# Mutating a minibinder against nucleoside 2-deoxyribosyltransferase

The target is a bacterial nucleoside 2-deoxyribosyltransferase.

Target sequence: MKRKIYLATSWKNEEQPLLVNILREENHEVYDFRHPSATNNGFRWTDVSKNYKEWTPAEYTFALSDPIAQRGFGYDKAGLDWCDTCVLLLPCGRSAHLEAGYARGKGKELFILLREQGFEPELMYLFANSIVTTIENLVKVLG

Starting binder: SRELLERILRITIRHLEGAIQILQDPNVDYDDGEAPGPGAQGIARVARYSELIVDLRRKIRAL

The predicted pose of the binder on its target:
Amino acid sequence: MKRKIYLATSWKNEEQPLLVNILREENHEVYDFRHPSATNNGFRWTDVSKNYKEWTPAEYTFALSDPIAQRGFGYDKAGLDWCDTCVLLLPCGRSAHLEAGYARGKGKELFILLREQGFEPELMYLFANSIVTTIENLVKVLG
Amino acid sequence: SRELLERILRITIRHLEGAIQILQDPNVDYDDGEAPGPGAQGIARVARYSELIVDLRRKIRAL
């Protein structure tokens, strides 16, 4: 079964490029947020401001109007709307969880891949169609 | 299944081999001279990936 997968995880998750490769080798289309297009290498807050870590909530809220932030969000939103399947790869942060929740709320299938590093229980993962702990089992449930 | 697991392990090996080639290529040039994020060293990554490849090949042989 060929799926259109939105792969949601953190920039810090070193397994992301490997998982993109595995899913594509298994004949799926994959949205890679690190490379949304040939000319786009992903969104970074430093593209908006060198001092983003020091923002107040008001400064952050205003910064969301920046064309760079709007464009970055637009690519990810289009990927989420395009997909039929979201894969949430742990560990990851708040953004990936919001993406998973949005996809599931829009009626897309959601699969969660848990890893032992940094694991903490989370009740809301019950939104997922399946929760797996190995890449082999992820590939199986996606097929 | 044994066949699926072997395929995943072989894809993982190819991925790690490619990552090692990039880390060791003196002609690879990035516009940004500094990698973001703390503490990664290319030499340590090459060593870690090489050990992982050996372990993965051993696991395939044991299937």
């Amino acid at each position: 079964m060929k799926r259109k997968i939105y792969l949601a995880t953190s920039w810090k998750n070193e397994e992301q490029p490997l998982l993109v490769n595995i899913l594509r080798e298994e004949n799926h289309e994959v949205y890679d947020f690190r490379h949304p297009s040939a000319t786009n290498n992903g969104f970074r807050w430093t593209d908006v401001s060198k001092n983003y870590k020091e923002w107040t909530p008001a400064e952050y809220t205003f910064a969301l109007s920046d064309p760079i932030a709007q464009r970055g969000f637009g690519y990810d939103k289009a990927g989420l709307d395009w997909c039929d399947t979201c894969v949430l790869l742990l560990p990851c942060g708040r953004s990936a969880h919001l993406e998973a929740g949005y996809a599931r709320g829009k009626g897309k299938e959601l699969f969660i891949l848990l890893r032992e590093q940094g694991f903490e229980p989370e009740l809301m993962y019950l939104f997922a169609n399946s929760i797996v702990t190995t890449i082999e089992n992820l590939v199986k449930v996606l097929g | 299944s044994r066949e699926l697991l072997e395929r995943i392990l072989r894809i993982t090996i190819r991925h790690l081999e490619g990552a090692i080639q990039i880390l060791q290529d003196p002609n690879v040039d990035y516009d940004d001279g500094e990698a973001p994020g703390p503490g990664a060293q290319g030499i340590a990554r090459v060593a870690r990936y090489s050990e992982l490849i050996v372990d993965l090949r051993r696991k395939i042989r044991a299937l």

Every structure and binding outcome here is computed, and none has been measured.

## Round 1: L to I at position 5, R to Y at position 7

How do these two mutations in the binder's first helix affect the starting design?

Result: The variant ranks lower, so the starting design remains the current lead. Originally, L5 rests against target E136 and R7 forms a salt bridge with target E26. The variant cannot be placed reliably, and neither mutation can be blamed individually.

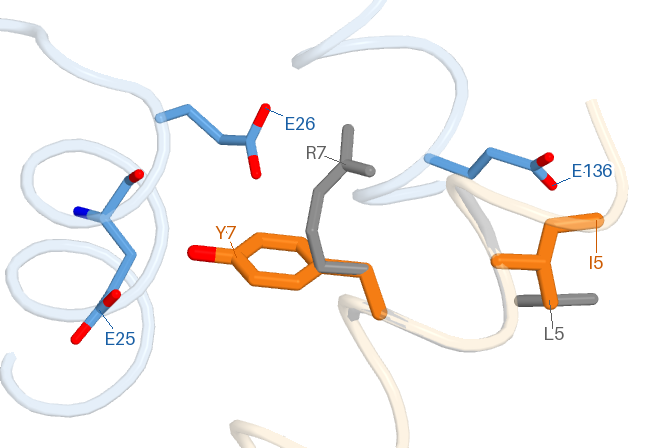
L to I at position 5 and R to Y at position 7 are overlaid on the earlier pose near E25, E26 and E136, with old side chains gray, new ones orange and target residues blue. Throughout, dashed lines are the polar contacts of just the one model drawn; some don't hold up in repeat predictions, and the text doesn't count them.

## Round 2: S to Q at position 1, I to E at position 8

What follows from changing the binder's first residue along with one in helix 1?

Result: Predicted affinity falls, and both mutations are dropped. In the current lead, S1 makes a backbone hydrogen bond to target E136, while I8 lies against target I135 and E136. The variant's position is uncertain. An acid beside E136 may be repelled, though the pair hides each mutation's share.

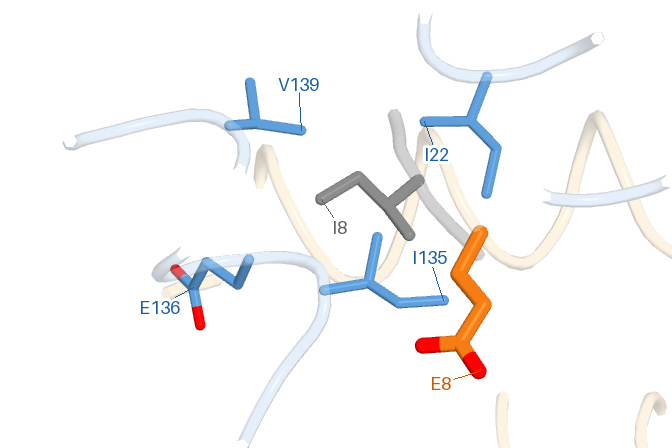
I to E at position 8 is overlaid on the earlier pose beside target I22, I135 and E136.

## Round 3: I to L at position 11

Does swapping one isomer for another in helix 1 matter?

Result: The modelled interaction gets weaker, so I11 stays. It nestles against target I22 and E25, whereas L11 yields no dependable binding arrangement. The two are similarly sized and hydrophobic, suggesting that branching shape matters.

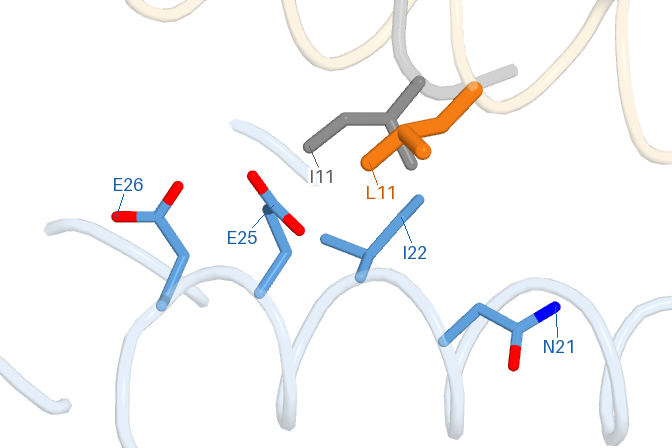
I to L at position 11 is shown with target N21, I22, E25 and E26.

## Round 4: L to K at position 5

How does a positive charge fare here in helix 1?

Result: It is predicted to destabilize the complex and is discarded. L5 touches target E136, which lysine could in principle pair with, yet no convincing pose emerges. Leucine may be useful for packing against that glutamate's carbon stem.

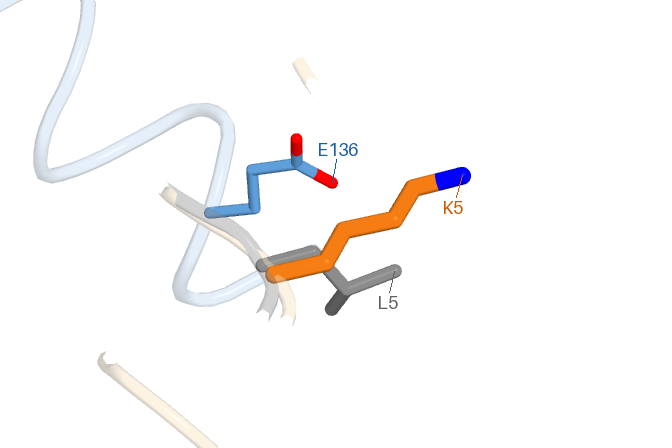
L to K at position 5 is shown with target E136.

## Round 5: I to Y at position 11

What does an aromatic ring do at this helix position?

Result: The design ranks lower, leaving the current lead unchanged. I11's fit against target I22 and E25 gives way to an uncertain placement. Tyrosine may be the wrong shape for that surface.

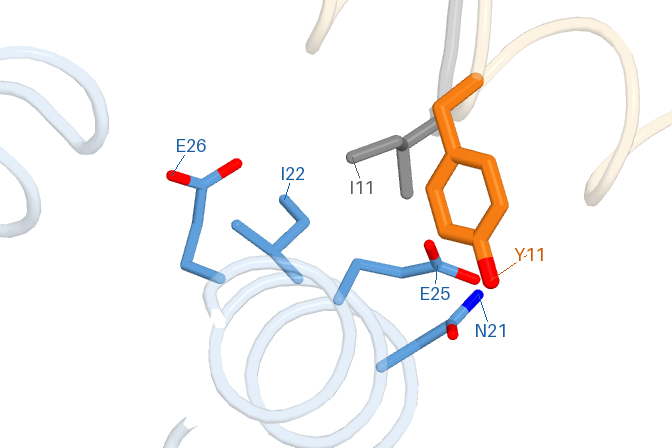
I to Y at position 11 is overlaid on the earlier pose near target N21, I22 and E25.

## Round 6: I to A at position 8

What happens when this helix side chain shrinks to a methyl group?

Result: Predicted affinity falls, and I8 is retained. With alanine, the model no longer settles on a binding position. The methyl probably cannot cover target I135 and E136 as isoleucine does.

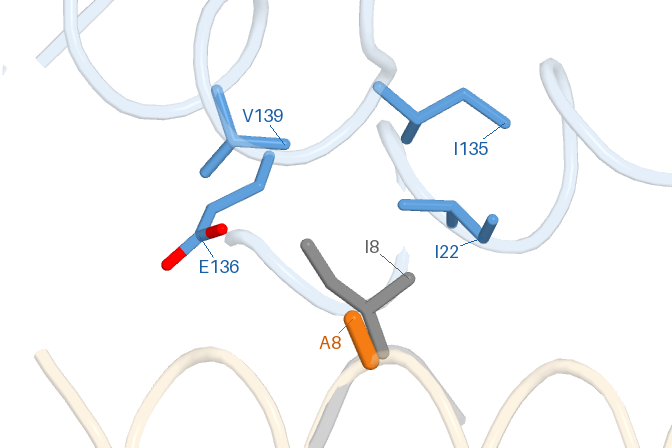
I to A at position 8 is overlaid on the earlier pose near target I135 and E136.

## Round 7: L to A at position 4, I to K at position 8

How does the binder respond to mutations one helical turn apart?

Result: The modelled interaction weakens, and neither is kept. L4 ordinarily sits against target E136, V139 and K140, next to I8's patch on I135 and E136. The variant lacks a trustworthy pose, plausibly through lost hydrophobic packing at either or both positions.

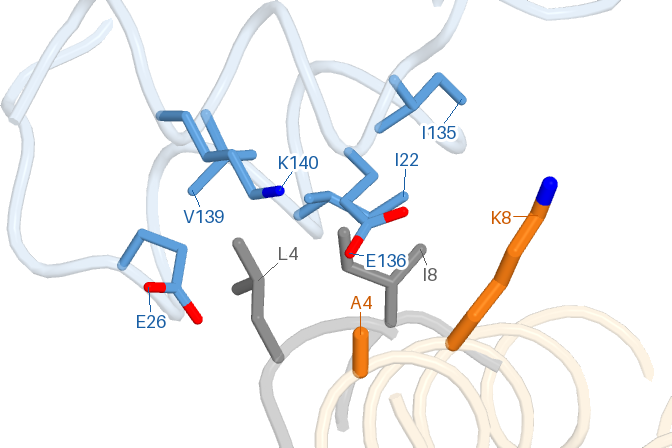
L to A at position 4 and I to K at position 8 are overlaid on the earlier pose near target I135, E136, V139 and K140.

## Round 8: I to V at position 8

What difference does one carbon make in helix 1?

Result: This variant ranks below the current lead and is set aside. Valine keeps the branching, but its placement is unreliable. As with alanine, it seems too short to reproduce I8's fit against target I135 and E136.

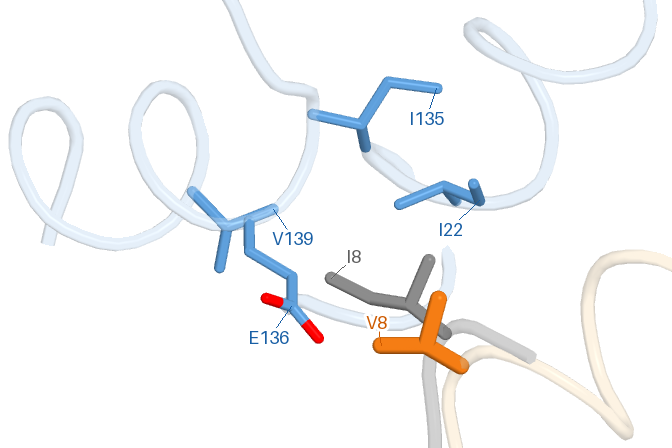
I to V at position 8 is shown with target I22, I135, E136 and V139.

## Round 9: I to K at position 11

How does a long, charged side chain behave at this helix position?

Result: The mutation is predicted to destabilize the complex, so I11 remains. Although target E25 is a possible partner, K11 produces no clear pose. Charge apparently cannot replace isoleucine's packing on target I22 and E25.

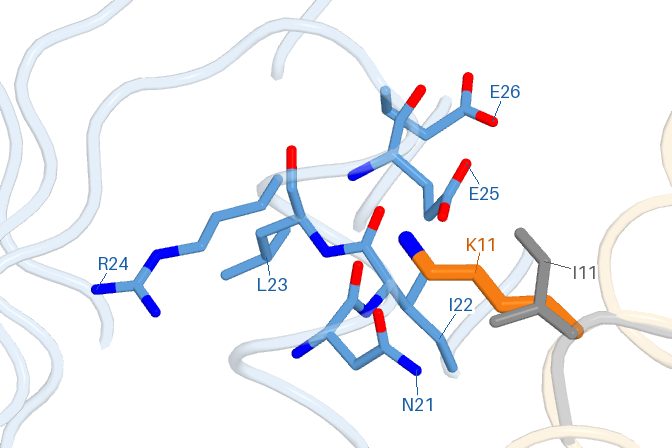
I to K at position 11 is overlaid on the earlier pose near target I22, E25 and E26.

## Round 10: R to H at position 7

What comes of placing a compact, mostly neutral ring here in helix 1?

Result: Predicted affinity rises sharply, and this design becomes the current lead. R7's salt bridge to target E26 is replaced by H7 leaning on target E25, and the binder shifts. Its I8 now reaches target I22. In its loop, E34 hydrogen-bonds to target Y52 and A35 meets target W11, while S1 loses its bond to target E136. The benefit may come from this broader repositioning more than from histidine's own contact.

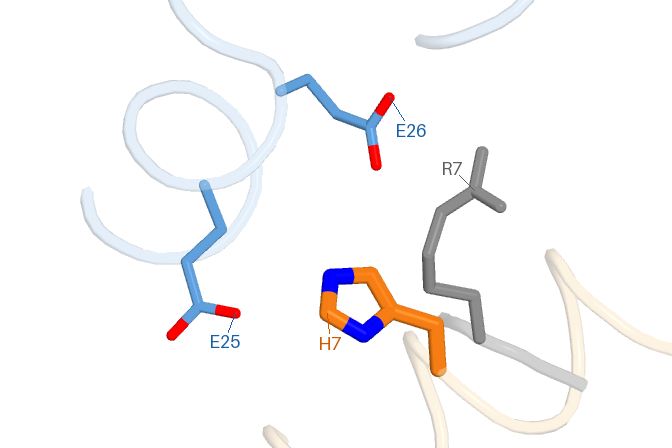
R to H at position 7 is shown with target E25 and E26.

## Round 11: L to M at position 5

What does an unbranched hydrophobic residue do here in helix 1?

Result: The design ranks far lower, and L5 stays. Leucine lies against target E136, but the methionine variant cannot be positioned with confidence. That modest contact does not explain so large a drop.

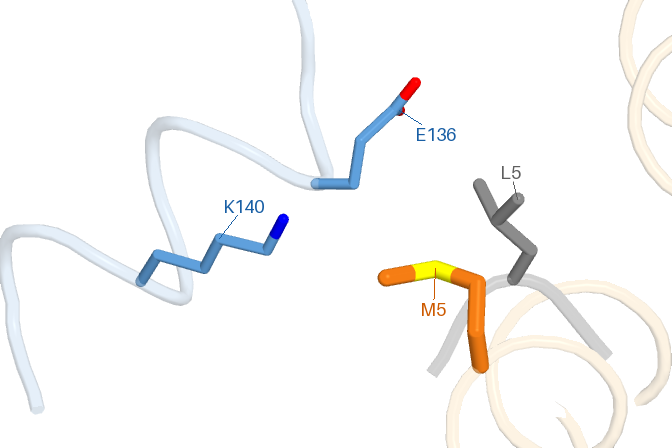
L to M at position 5 is overlaid on the earlier pose near target E136 and K140.

## Round 12: L to D at position 4

How does a short acid fare near the start of helix 1?

Result: The modelled interaction gets weaker, so the current lead stands. L4 covers target E136, V139 and K140, whereas D4 makes no lasting contact. Aspartate likely offers too little nonpolar surface, and E136 may repel it.

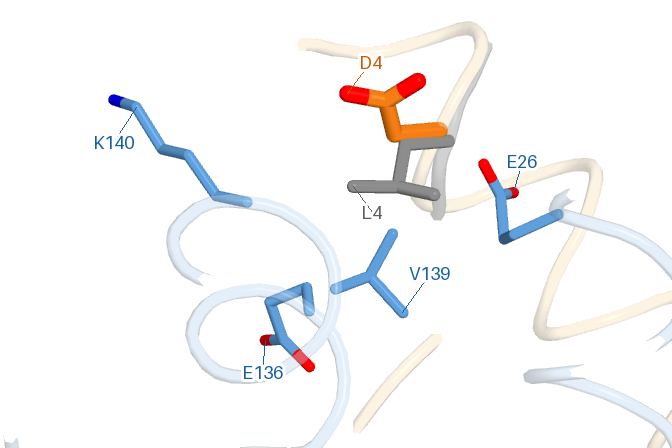
L to D at position 4 is shown with target E136, V139 and K140.

## Round 13: I to W at position 11

What is the effect of the largest side chain at this helix position?

Result: Predicted affinity falls steeply, and the mutation is dropped. I11 now fits against target N21, I22 and E25, while W11 leaves the binder without a credible pose. Together with L, Y and K, this suggests a site particular about isoleucine's shape.

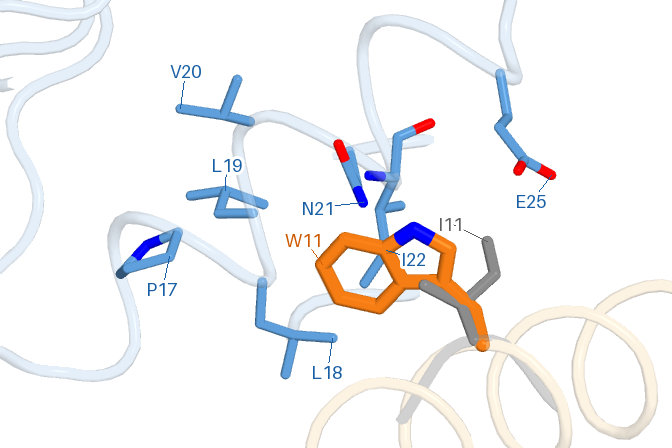
I to W at position 11 is overlaid on the earlier pose near target L18, N21, I22 and E25.

## Round 14: A to R at position 35

What happens when the binder's loop receives a long, positive residue?

Result: The mutation is predicted to stabilize the complex and joins the current lead. Like alanine, R35 touches target W11 and R44, but it adds a hydrogen bond to target F43's backbone.

Nearby, binder D32 gains a salt bridge to target R44, and G33 a backbone hydrogen bond to target K53. E34 trades its bond with target Y52 for one to T46's backbone, and P36 leaves target W11. These gains presumably outweigh the losses and the like charges of R35 and target R44.

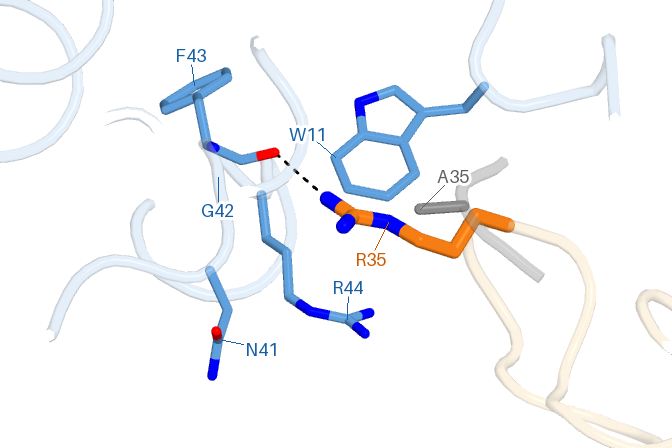
A to R at position 35 is shown with target W11, F43 and R44.

## Round 15: D to R at position 32

How does reversing a charge in the same loop play out?

Result: The variant ranks lower, so D32 is kept. Its salt bridge to target R44 disappears, and R32 finds no consistent partner. Binder R35 gains a hydrogen bond to target N41's backbone, but G33 lets go of target K53 and E34 of target T46. The acid probably helps anchor the loop.

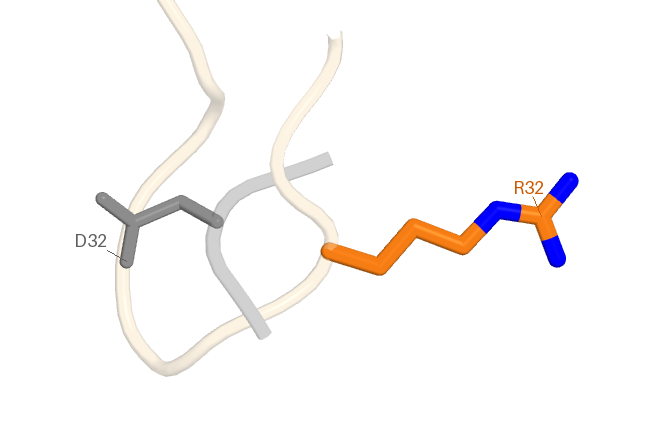
D to R at position 32 is shown with the old binder overlaid on the new pose and no target residue near enough to draw.

## Round 16: H to K at position 7, G to P at position 33

What results from changing helix 1 and the loop together?

Result: The modelled interaction gets stronger, and both mutations enter the current lead. H7 touches and hydrogen-bonds to target E25. K7 also touches E25, bonds to its backbone and restores the salt bridge to target E26. P33 preserves glycine's backbone bond to target K53 and adds packing on target T46, perhaps stiffening the loop too. Their separate contributions are unknown.

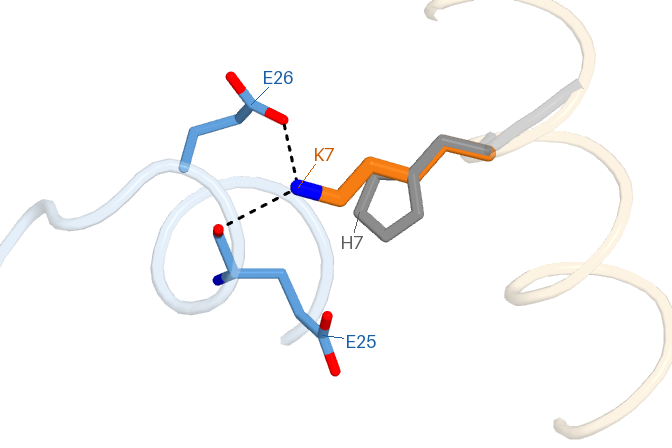
H to K at position 7 is shown with target E25 and E26.

## The best design

The design from round 16 ranks highest, far above the start, with a confidently predicted interface. It carries R to K at position 7, G to P at position 33 and A to R at position 35.

Final binder: SRELLEKILRITIRHLEGAIQILQDPNVDYDDPERPGPGAQGIARVARYSELIVDLRRKIRAL

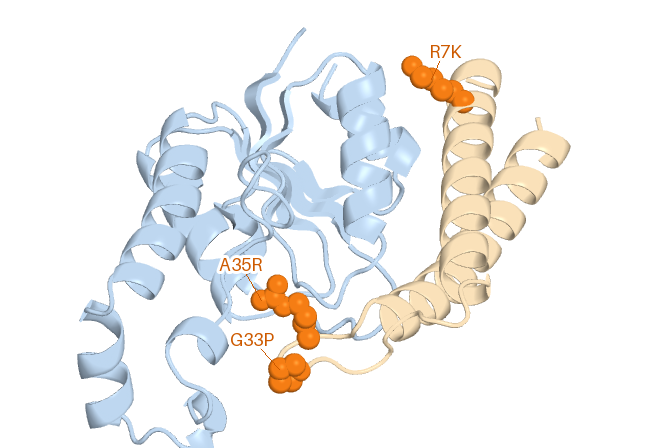
The final complex shows the target in pale blue, the binder in pale orange and side chains that differ from the start as orange spheres.

## What this target wants from a binder

In helix 1, the predictions favor L4 and L5 around target E136, I8 against target I22 and I135, and I11 against target N21, I22 and E25. They disfavor every replacement tried there, including similar hydrophobic residues and charges that look complementary. Position 7 is more adaptable, accepting histidine beside target E25 or, alongside P33, lysine reaching E26.

In the loop, they favor an acid at position 32 for target R44 and arginine at 35 for target W11 and F43's backbone, with P33 and E34 against target T46. A positive charge at 32 is best avoided.

In helix 2, binder R45, R48 and K59 pair with target E14, E15 and E136, respectively, though no mutation tests their importance. Overall, the predictions favor preserving the first helix's hydrophobic shape while adding polar contacts around it.